Designing a nanobody against a bacterial antibiotic biosynthesis monooxygenase

The target is a bacterial antibiotic biosynthesis monooxygenase, or possibly one domain of it. The site considered here combines a helical stretch with a nearby loop and strand.

Target sequence: MTVNVLAHFVARADRAEQLATLLTGLIAPTRAEAGCRMYTLWRNREDPRRFTMVETWDSDAALDTHLATPHVQNAVTKLDELLDEPLRLERCSNCGG

Starting binder, a 118-residue nanobody: QVQLVESGGGLVQAGGSLRLSCVVSGSTFSRSNMGWYRQAPGKQRELVAAIMSNGITNYVDSVKGRFTISKDNAKKTVYLQMNSLKPEDTADYFCNLLTFGVTLNMVWGQGTQVTVSS

Computed backbone of the complex, before any changes:
């Protein structure tokens, strides 16, 4: 069963561009992973400190493997100084469309 | 509340070995991702080794073949066996626990210093 993920990020004041760079840097290596179906970064138009990574994975195991990769692990260590609140990760079922 | 306590750091000559330990309290240890990170003065914290809840391990290239991460679920302890140490390995070493629930919960230990002399 595929896994749909929304990962929500809120940057600290004056850190939004650093966060954008960090998150954008994850796109290419993540899309290269075998189980990645979609991995796209969106930035909130009303509050540009807010970002959402919209993801689809082949399975829970594919998502777990992704979270274990060096590129994710390295990014996670930098988030403490960039985020204004804890990263919120939502696992979603397709409910329509 | 989750707490992480590192131990095993110290001064060692190049080529020597150290074993770092990280004891975890207040968590579902077997369902958490665990890792060792290091930070040299003036540098950013970097991943050294990780062991995931599903058993997958990862290492940064500079330590592959020299360092081994492992865990003991009964003792709720993660280890980093460091062999063939080099001066470049000198850093503060931090244990990390990562849980993927509704929010990403990330906990760090206080760190243990490793100094490798030439």
């Amino acid at each position: 069963m595929t896994v749909n993920v929304l990962a929500h990020f809120v940057a600290r004041a004056d850190r939004a561009e650093q966060l954008a760079t960090l998150l954008t840097g994850l796109i290419a290596p993540t899309r290269a992973e075998a189980g990645c179906r979609m991995y796209t970064l969106w930035r909130n138009r009303e509050d540009p400190r807010r970002f959402t990574m919209v993801e689809t994975w082949d399975s829970d195991a594919a998502l777990d493997t992704h979270l274990a990769t060096p590129h994710v692990q390295n990014a996670v260590t930098k988030l403490d100084e960039l985020l204004d609140e804890p990263l919120r990760l939502e696992r979603c079922s397709n409910c329509g469309g | 509340q989750v707490q992480l306590v590192e131990s095993g750091g110290g001064l060692v000559q190049a080529g020597g070995s150290l074993r770092l330990s990280c004891v975890v309290s207040g968590s579902t240890f077997s369902r958490s991702n665990m890792g060792w990170y290091r930070q040299a003065p003036g540098k950013q914290r970097e991943l050294v080794a990780a062991i995931m809840s599903n058993g997958i391990t990862n290492y940064v290239d500079s330590v592959k073949g020299r360092f081994t991460i492992s865990k003991d679920n009964a003792k709720k302890t993660v280890y980093l066996q460091m062999n063939s140490l080099k001066p470049e390995d000198t850093a503060d070493y931090f244990c990390n626990l990562l849980t993927f629930g509704v929010t990403l919960n990330m906990v760090w230990g206080q760190g243990t210093q490793v100094t490798v002399s030439s």

Every structure and binding change below comes from computer prediction, with nothing measured at the bench. Residues are numbered sequentially along each chain, not by an antibody scheme. Swaps are always in the binder, whose variable loops are CDR1, CDR2 and CDR3. Each round edits the running best and is compared with it.

1. G101→D/M106→Q makes CDR3 more polar. The starting design has no reliable placement on the target, so neither old residue has known contacts. The predicted effect is a probable impairment, and the start remains the running best. The variant cannot be placed reliably either, leaving no structural explanation.

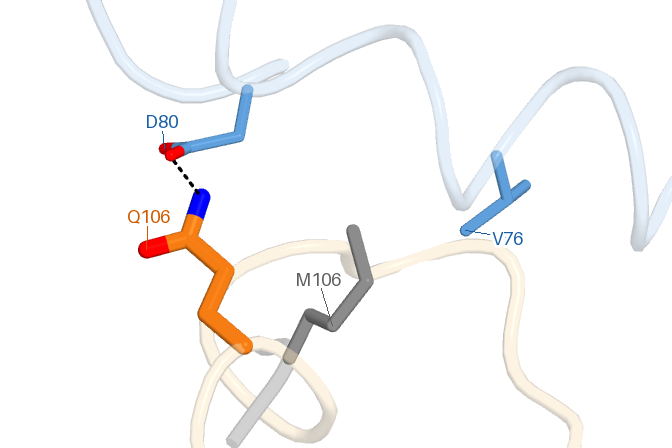
M106→Q near target V76 and D80, with the old side chain in gray, the new one in orange and target residues in blue. These views use one predicted model apiece and draw its polar contacts as dashes; the discussion ignores those that don't recur across predictions.

2. N54→Y/L104→Q changes CDR2 and CDR3, again with no trustworthy contacts to start from. Predicted binding worsens, and both swaps are dropped. The binder's position is still too uncertain to say why.

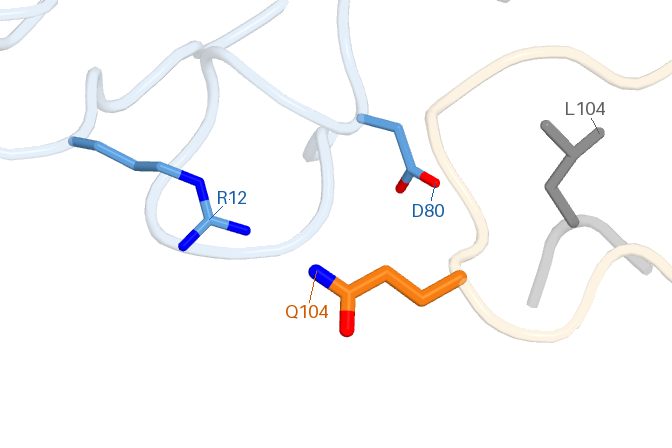
L104→Q near target R12 and D80, with the old binder laid onto the new pose.

3. N33→V/L98→I alters CDR1 and CDR3 of the same unplaced design. The variant's modelled grip is far tighter than before, and it becomes the running best. The binder now has a defined position, with V33 against target Q73 and I98 against target V76. These branched, nonpolar side chains may fit the helical surface better, though neither can be credited alone.

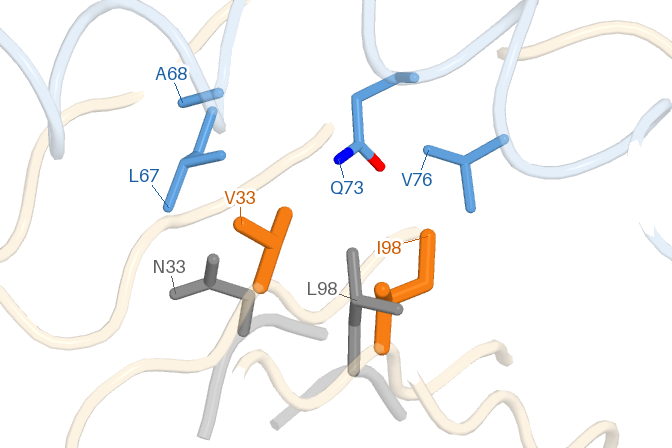
N33→V/L98→I with target L67, A68, Q73 and V76.

4. N58→E replaces a CDR2 residue that hydrogen-bonds to the backbone of target A68 and rests against P70. The prediction is a probable wash, so the swap is not kept. E58 lies against target A68 without the hydrogen bond, suggesting that the bond is worth little or that the new packing makes up for it.

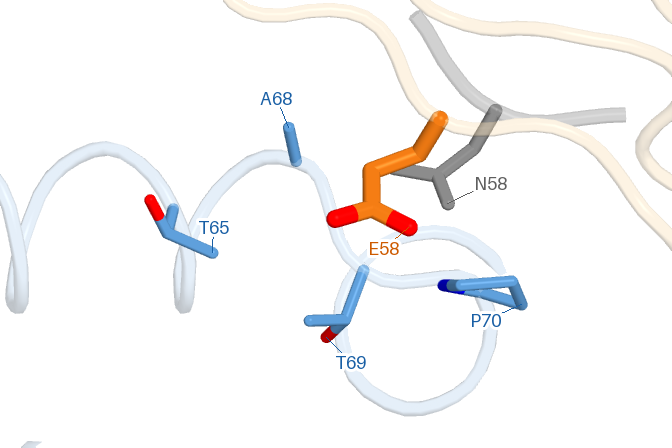
N58→E beside target T65, A68, T69 and P70.

5. N58→Y/F100→L changes that same asparagine along with F100 in CDR3, which lies against target L67 and L89 and makes a backbone hydrogen bond to R91. Computed binding worsens sharply, and the pair is discarded. Y58 keeps only target P70, while L100 keeps target L67 and R91 but loses L89. Contacts also shift elsewhere. Leucine may fill the space between helix and strand less well than an aromatic ring, though the tyrosine could share the blame.

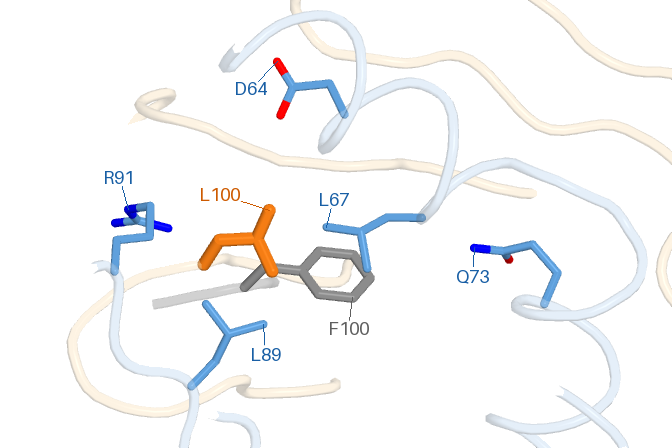
F100→L among target D64, L67, Q73, L89 and R91.

6. N58→E/N105→R again replaces the hydrogen-bond partner of target A68, and changes a CDR3 residue with no steady contact. The expected grip is no tighter or looser than before, so the running best stands. E58 meets target A68 and T69, and binder V60 reaches target P70. R105 finds no lasting partner, which may be why its charge makes little difference here.

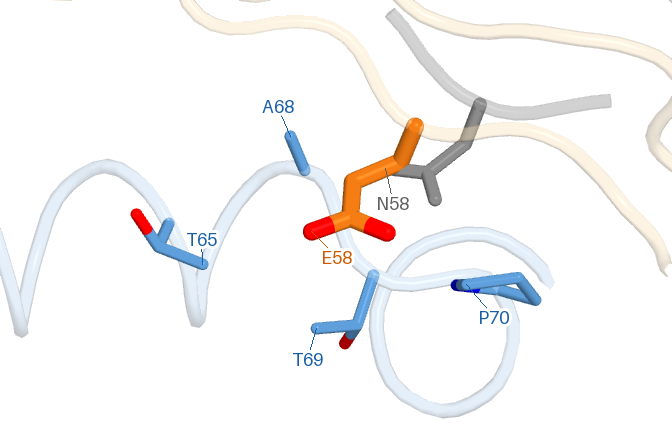
N58→E with target T65, A68, T69 and P70.

7. R31→V/V102→L removes a CDR1 arginine that forms salt bridges with target D60 and D64 and touches L67, but sits near the target's positively charged R91. Binder V102 pairs backbone to backbone with target L89. Modelling points to a probable impairment, and neither swap stays. L102 keeps the pairing, but V31 only grazes target D64 and R91. Binder F100 and T103 also lose their packing against target L89 and P86, respectively, so the cost could arise in either loop.

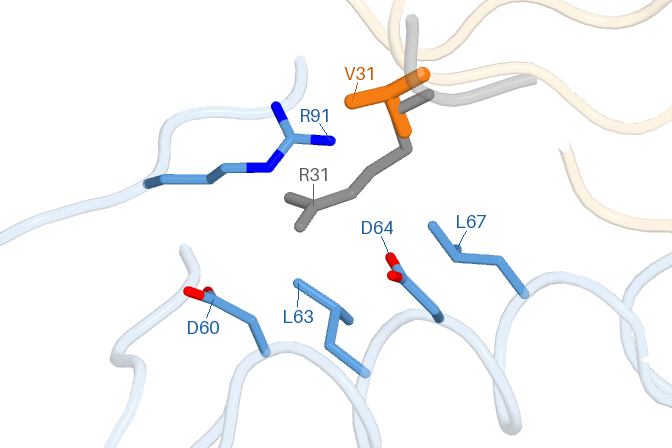
R31→V near target D60, D64, L67 and R91.

8. F29→S/M52→T/N58→E spans CDR1 and CDR2. F29 has no stable contact, M52 leans on target D64, and N58 meets target A68 and P70. Predicted binding improves, and all three swaps join the running best. T52 still touches target D64, E58 rests on target A68, and S29 stays out of the interface. Since N58→E alone was neutral, the gain probably involves position 29 or 52, but the contacts do not show how.

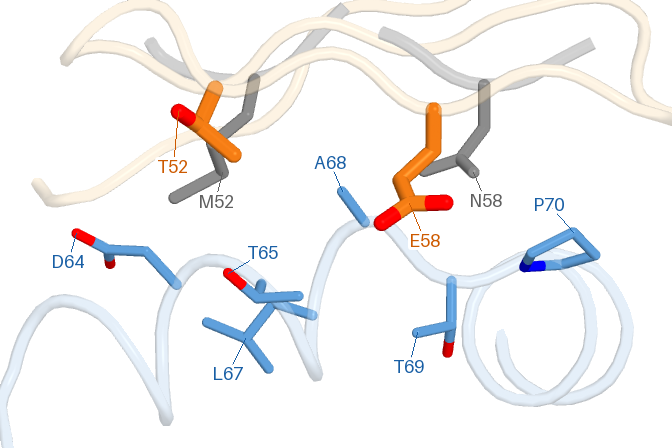
M52→T and N58→E along target D64, T65, A68 and P70.

9. T52→Y/F100→A enlarges the residue beside target D64 and removes the ring lying on target L67 and L89. The variant's computed grip is far looser than before, and it is set aside. The binder no longer has a dependable position. Losing the ring's hydrophobic packing is a plausible cause, as is crowding by the tyrosine.

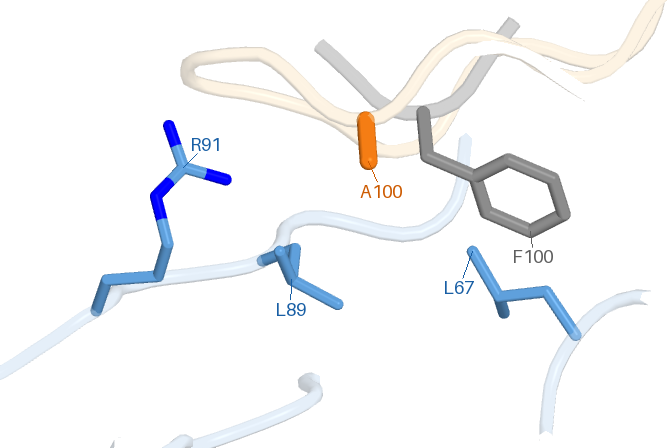
F100→A with target L67, L89 and R91.

10. R31→N replaces the arginine that bridges to target D60 and D64, touches L67 and sits close to R91. The prediction is a probable improvement, and N31 is carried forward. It merely brushes target R91. Meanwhile, binder Y37 gains a hydrogen bond to the backbone of target Q73, binder F100 trades target L89 for V76, and binder G101 loses a backbone bond to target R91. Relief of charge repulsion may help. Valine also removed that charge in round 7, so either a polar replacement suits this spot better or V102→L masked the benefit.

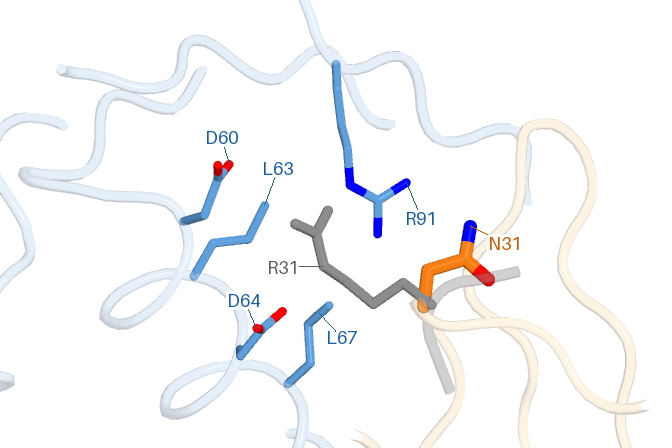
R31→N near target D60, D64, L67 and R91.

11. A50→L/Y59→L/T103→L introduces three leucines. In CDR2, A50 sits against target A68 and Q73, and Y59 skims target P70; in CDR3, T103 rests on target P86. Modelled binding worsens, and the running best is unchanged. L103 adds target R88, but L50 loses target A68 and L59 has no steady partner. Binder Y37 also loses its hydrogen bonds to target Q73, perhaps because extra bulk at position 50 disturbs a close fit.

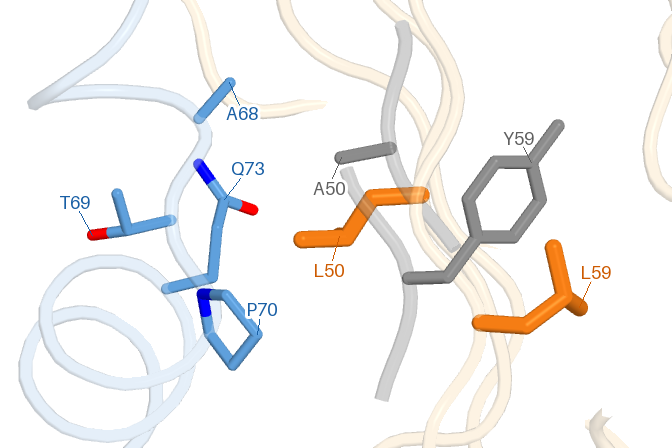
A50→L and Y59→L beside target A68, T69, P70 and Q73.

12. F100→D changes only the phenylalanine, which now lies against target L67 and V76. The predicted grip is far looser than before, so F100 stays. The variant cannot be placed with confidence. This swap isolates the position, and the likely lesson is that a short, charged side chain is a poor substitute for a ring on a hydrophobic patch.

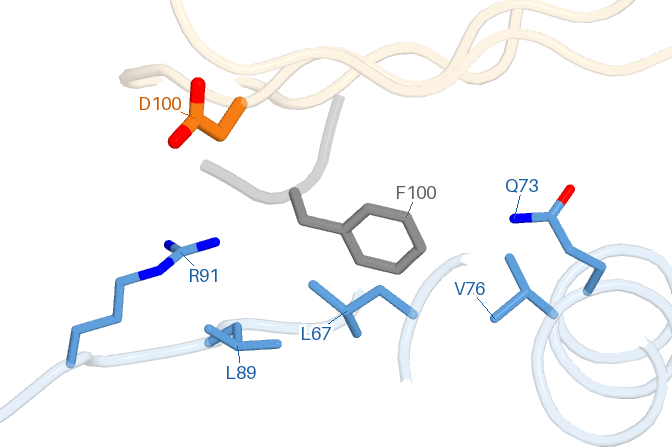
F100→D with target L67, V76, L89 and R91, with the variant laid onto the earlier design's pose.

13. N31→R/V102→T/T103→R edits residues that, respectively, brush target R91, pair with the L89 backbone and rest on P86. The computed result is a probable impairment, and none is kept. R31 regains its salt bridges, T102 keeps the backbone pairing, and R103 adds a salt bridge to target E85. However, the arginines sit near target R91 and R88, and binder F100 and M106 both lose target V76. Repulsion and lost packing may outweigh the new salt bridges.

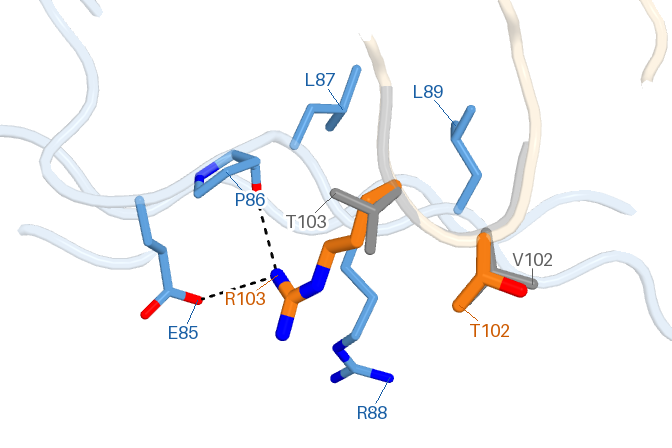
V102→T and T103→R along target E85, P86, L87, R88 and L89.

14. I56→P/F100→M changes a CDR2 contact with target T65 and the ring on target L67 and V76. Expected binding worsens greatly, and the pair is dropped. P56 hardly reaches target T65, M100 touches target L67 and L89 but not V76, and binder L47 loses its backbone hydrogen bond to target N74. Flexible methionine may be a poor stand-in for the ring, and proline may also distort CDR2.

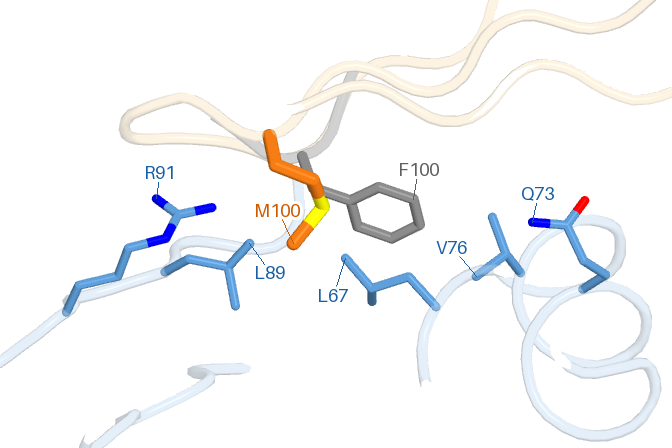
F100→M among target L67, Q73, V76, L89 and R91.

15. L104→V shortens a CDR3 residue that touches target V76 and L87 and pairs with the L87 backbone. The variant's modelled grip is tighter than before, making it the running best. V104 keeps both interactions with target L87 and exchanges V76 for L89. Valine favors an extended backbone, so it may steady the pairing with the target's strand.

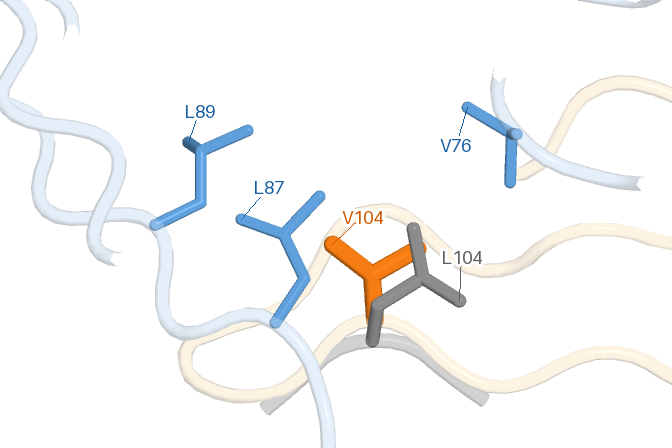
L104→V with target V76, L87 and L89.

16. N96→V changes a residue at the base of CDR3 that only grazes target Q73. The prediction is a probable impairment, and a large one, so N96 stays. V96 makes no steady contact, and binder V104 loses target L89. Such small changes hardly explain the drop; the asparagine may help hold the loop in shape.

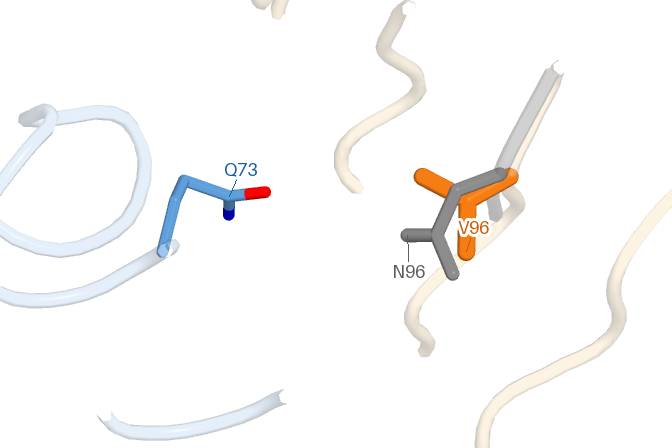
N96→V near target Q73.

17. G101→D/N105→R changes two marginal CDR3 contacts, G101 with target L89 and R91, and N105 with target P86. Predicted binding improves, and both swaps are kept. The new residues touch the same partners just as lightly, and binder V104 loses target L89, so the contacts offer no clear reason. Aspartate might stiffen the loop or complement target R91. It belonged to a losing pair in round 1, a reminder that a pair's result does not settle the worth of each swap.

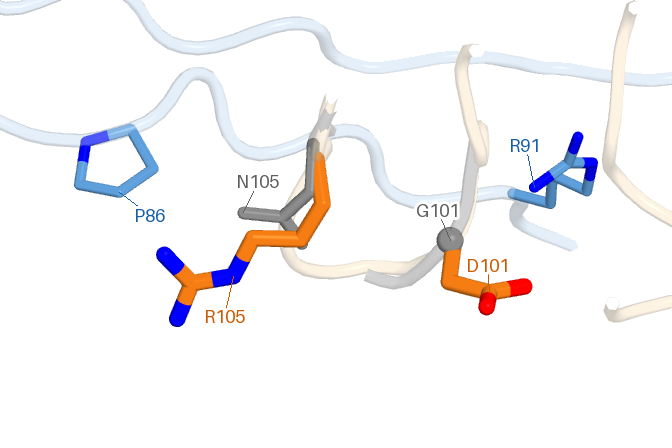
G101→D/N105→R near target P86 and R91.

The overall best is the round 17 design, carrying F29→S/R31→N/N33→V/M52→T/N58→E/L98→I/G101→D/L104→V/N105→R. It is predicted to bind far better than the start, with a confidently modelled interface.

Final sequence: QVQLVESGGGLVQAGGSLRLSCVVSGSTSSNSVMGWYRQAPGKQRELVAAITSNGITEYVDSVKGRFTISKDNAKKTVYLQMNSLKPEDTADYFCNLITFDVTVRMVWGQGTQVTVSS

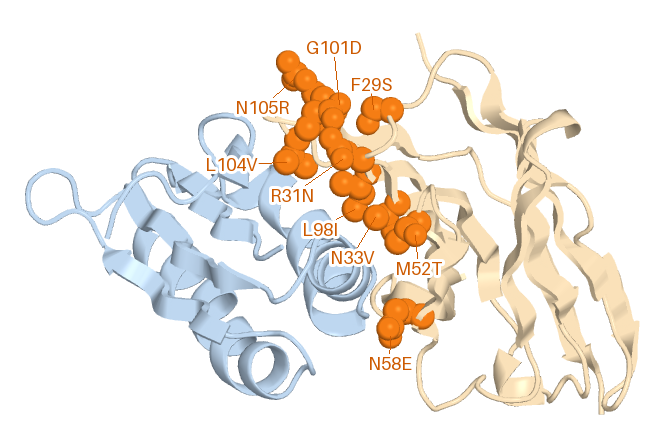
The final complex, with the target in pale blue, the binder in pale orange and side chains that differ from the start as orange spheres.

Against this target, the predictions favor a hydrophobic center over the helices. Binder F100 covers target L67 and V76, flanked by branched V33 and I98, while small A50 fits against target A68 and Q73. The binder's framework extends this surface: Y37 hydrogen-bonds to target Q73, L47 and V60 meet target P70, and W108 joins CDR3's M106 on target T77. In CDR2, polar T52 and N54 meet target D64, and I56 covers target A61 and T65.

Along the strand, the predictions favor backbone pairing of binder V102 and V104 with target L89 and L87, with valine preferred over leucine at 104. They also favor asparagine at binder positions 31 and 96, and D101 together with R105.

The main thing they advise against is replacing binder F100, since every variant without it fared far worse. Valine at 96 is also strongly disfavored, and extra bulk at 50 or proline at 56 is suspect, though each was tried only alongside other swaps. Arginines near target R88 and R91 deserve caution even when they form salt bridges.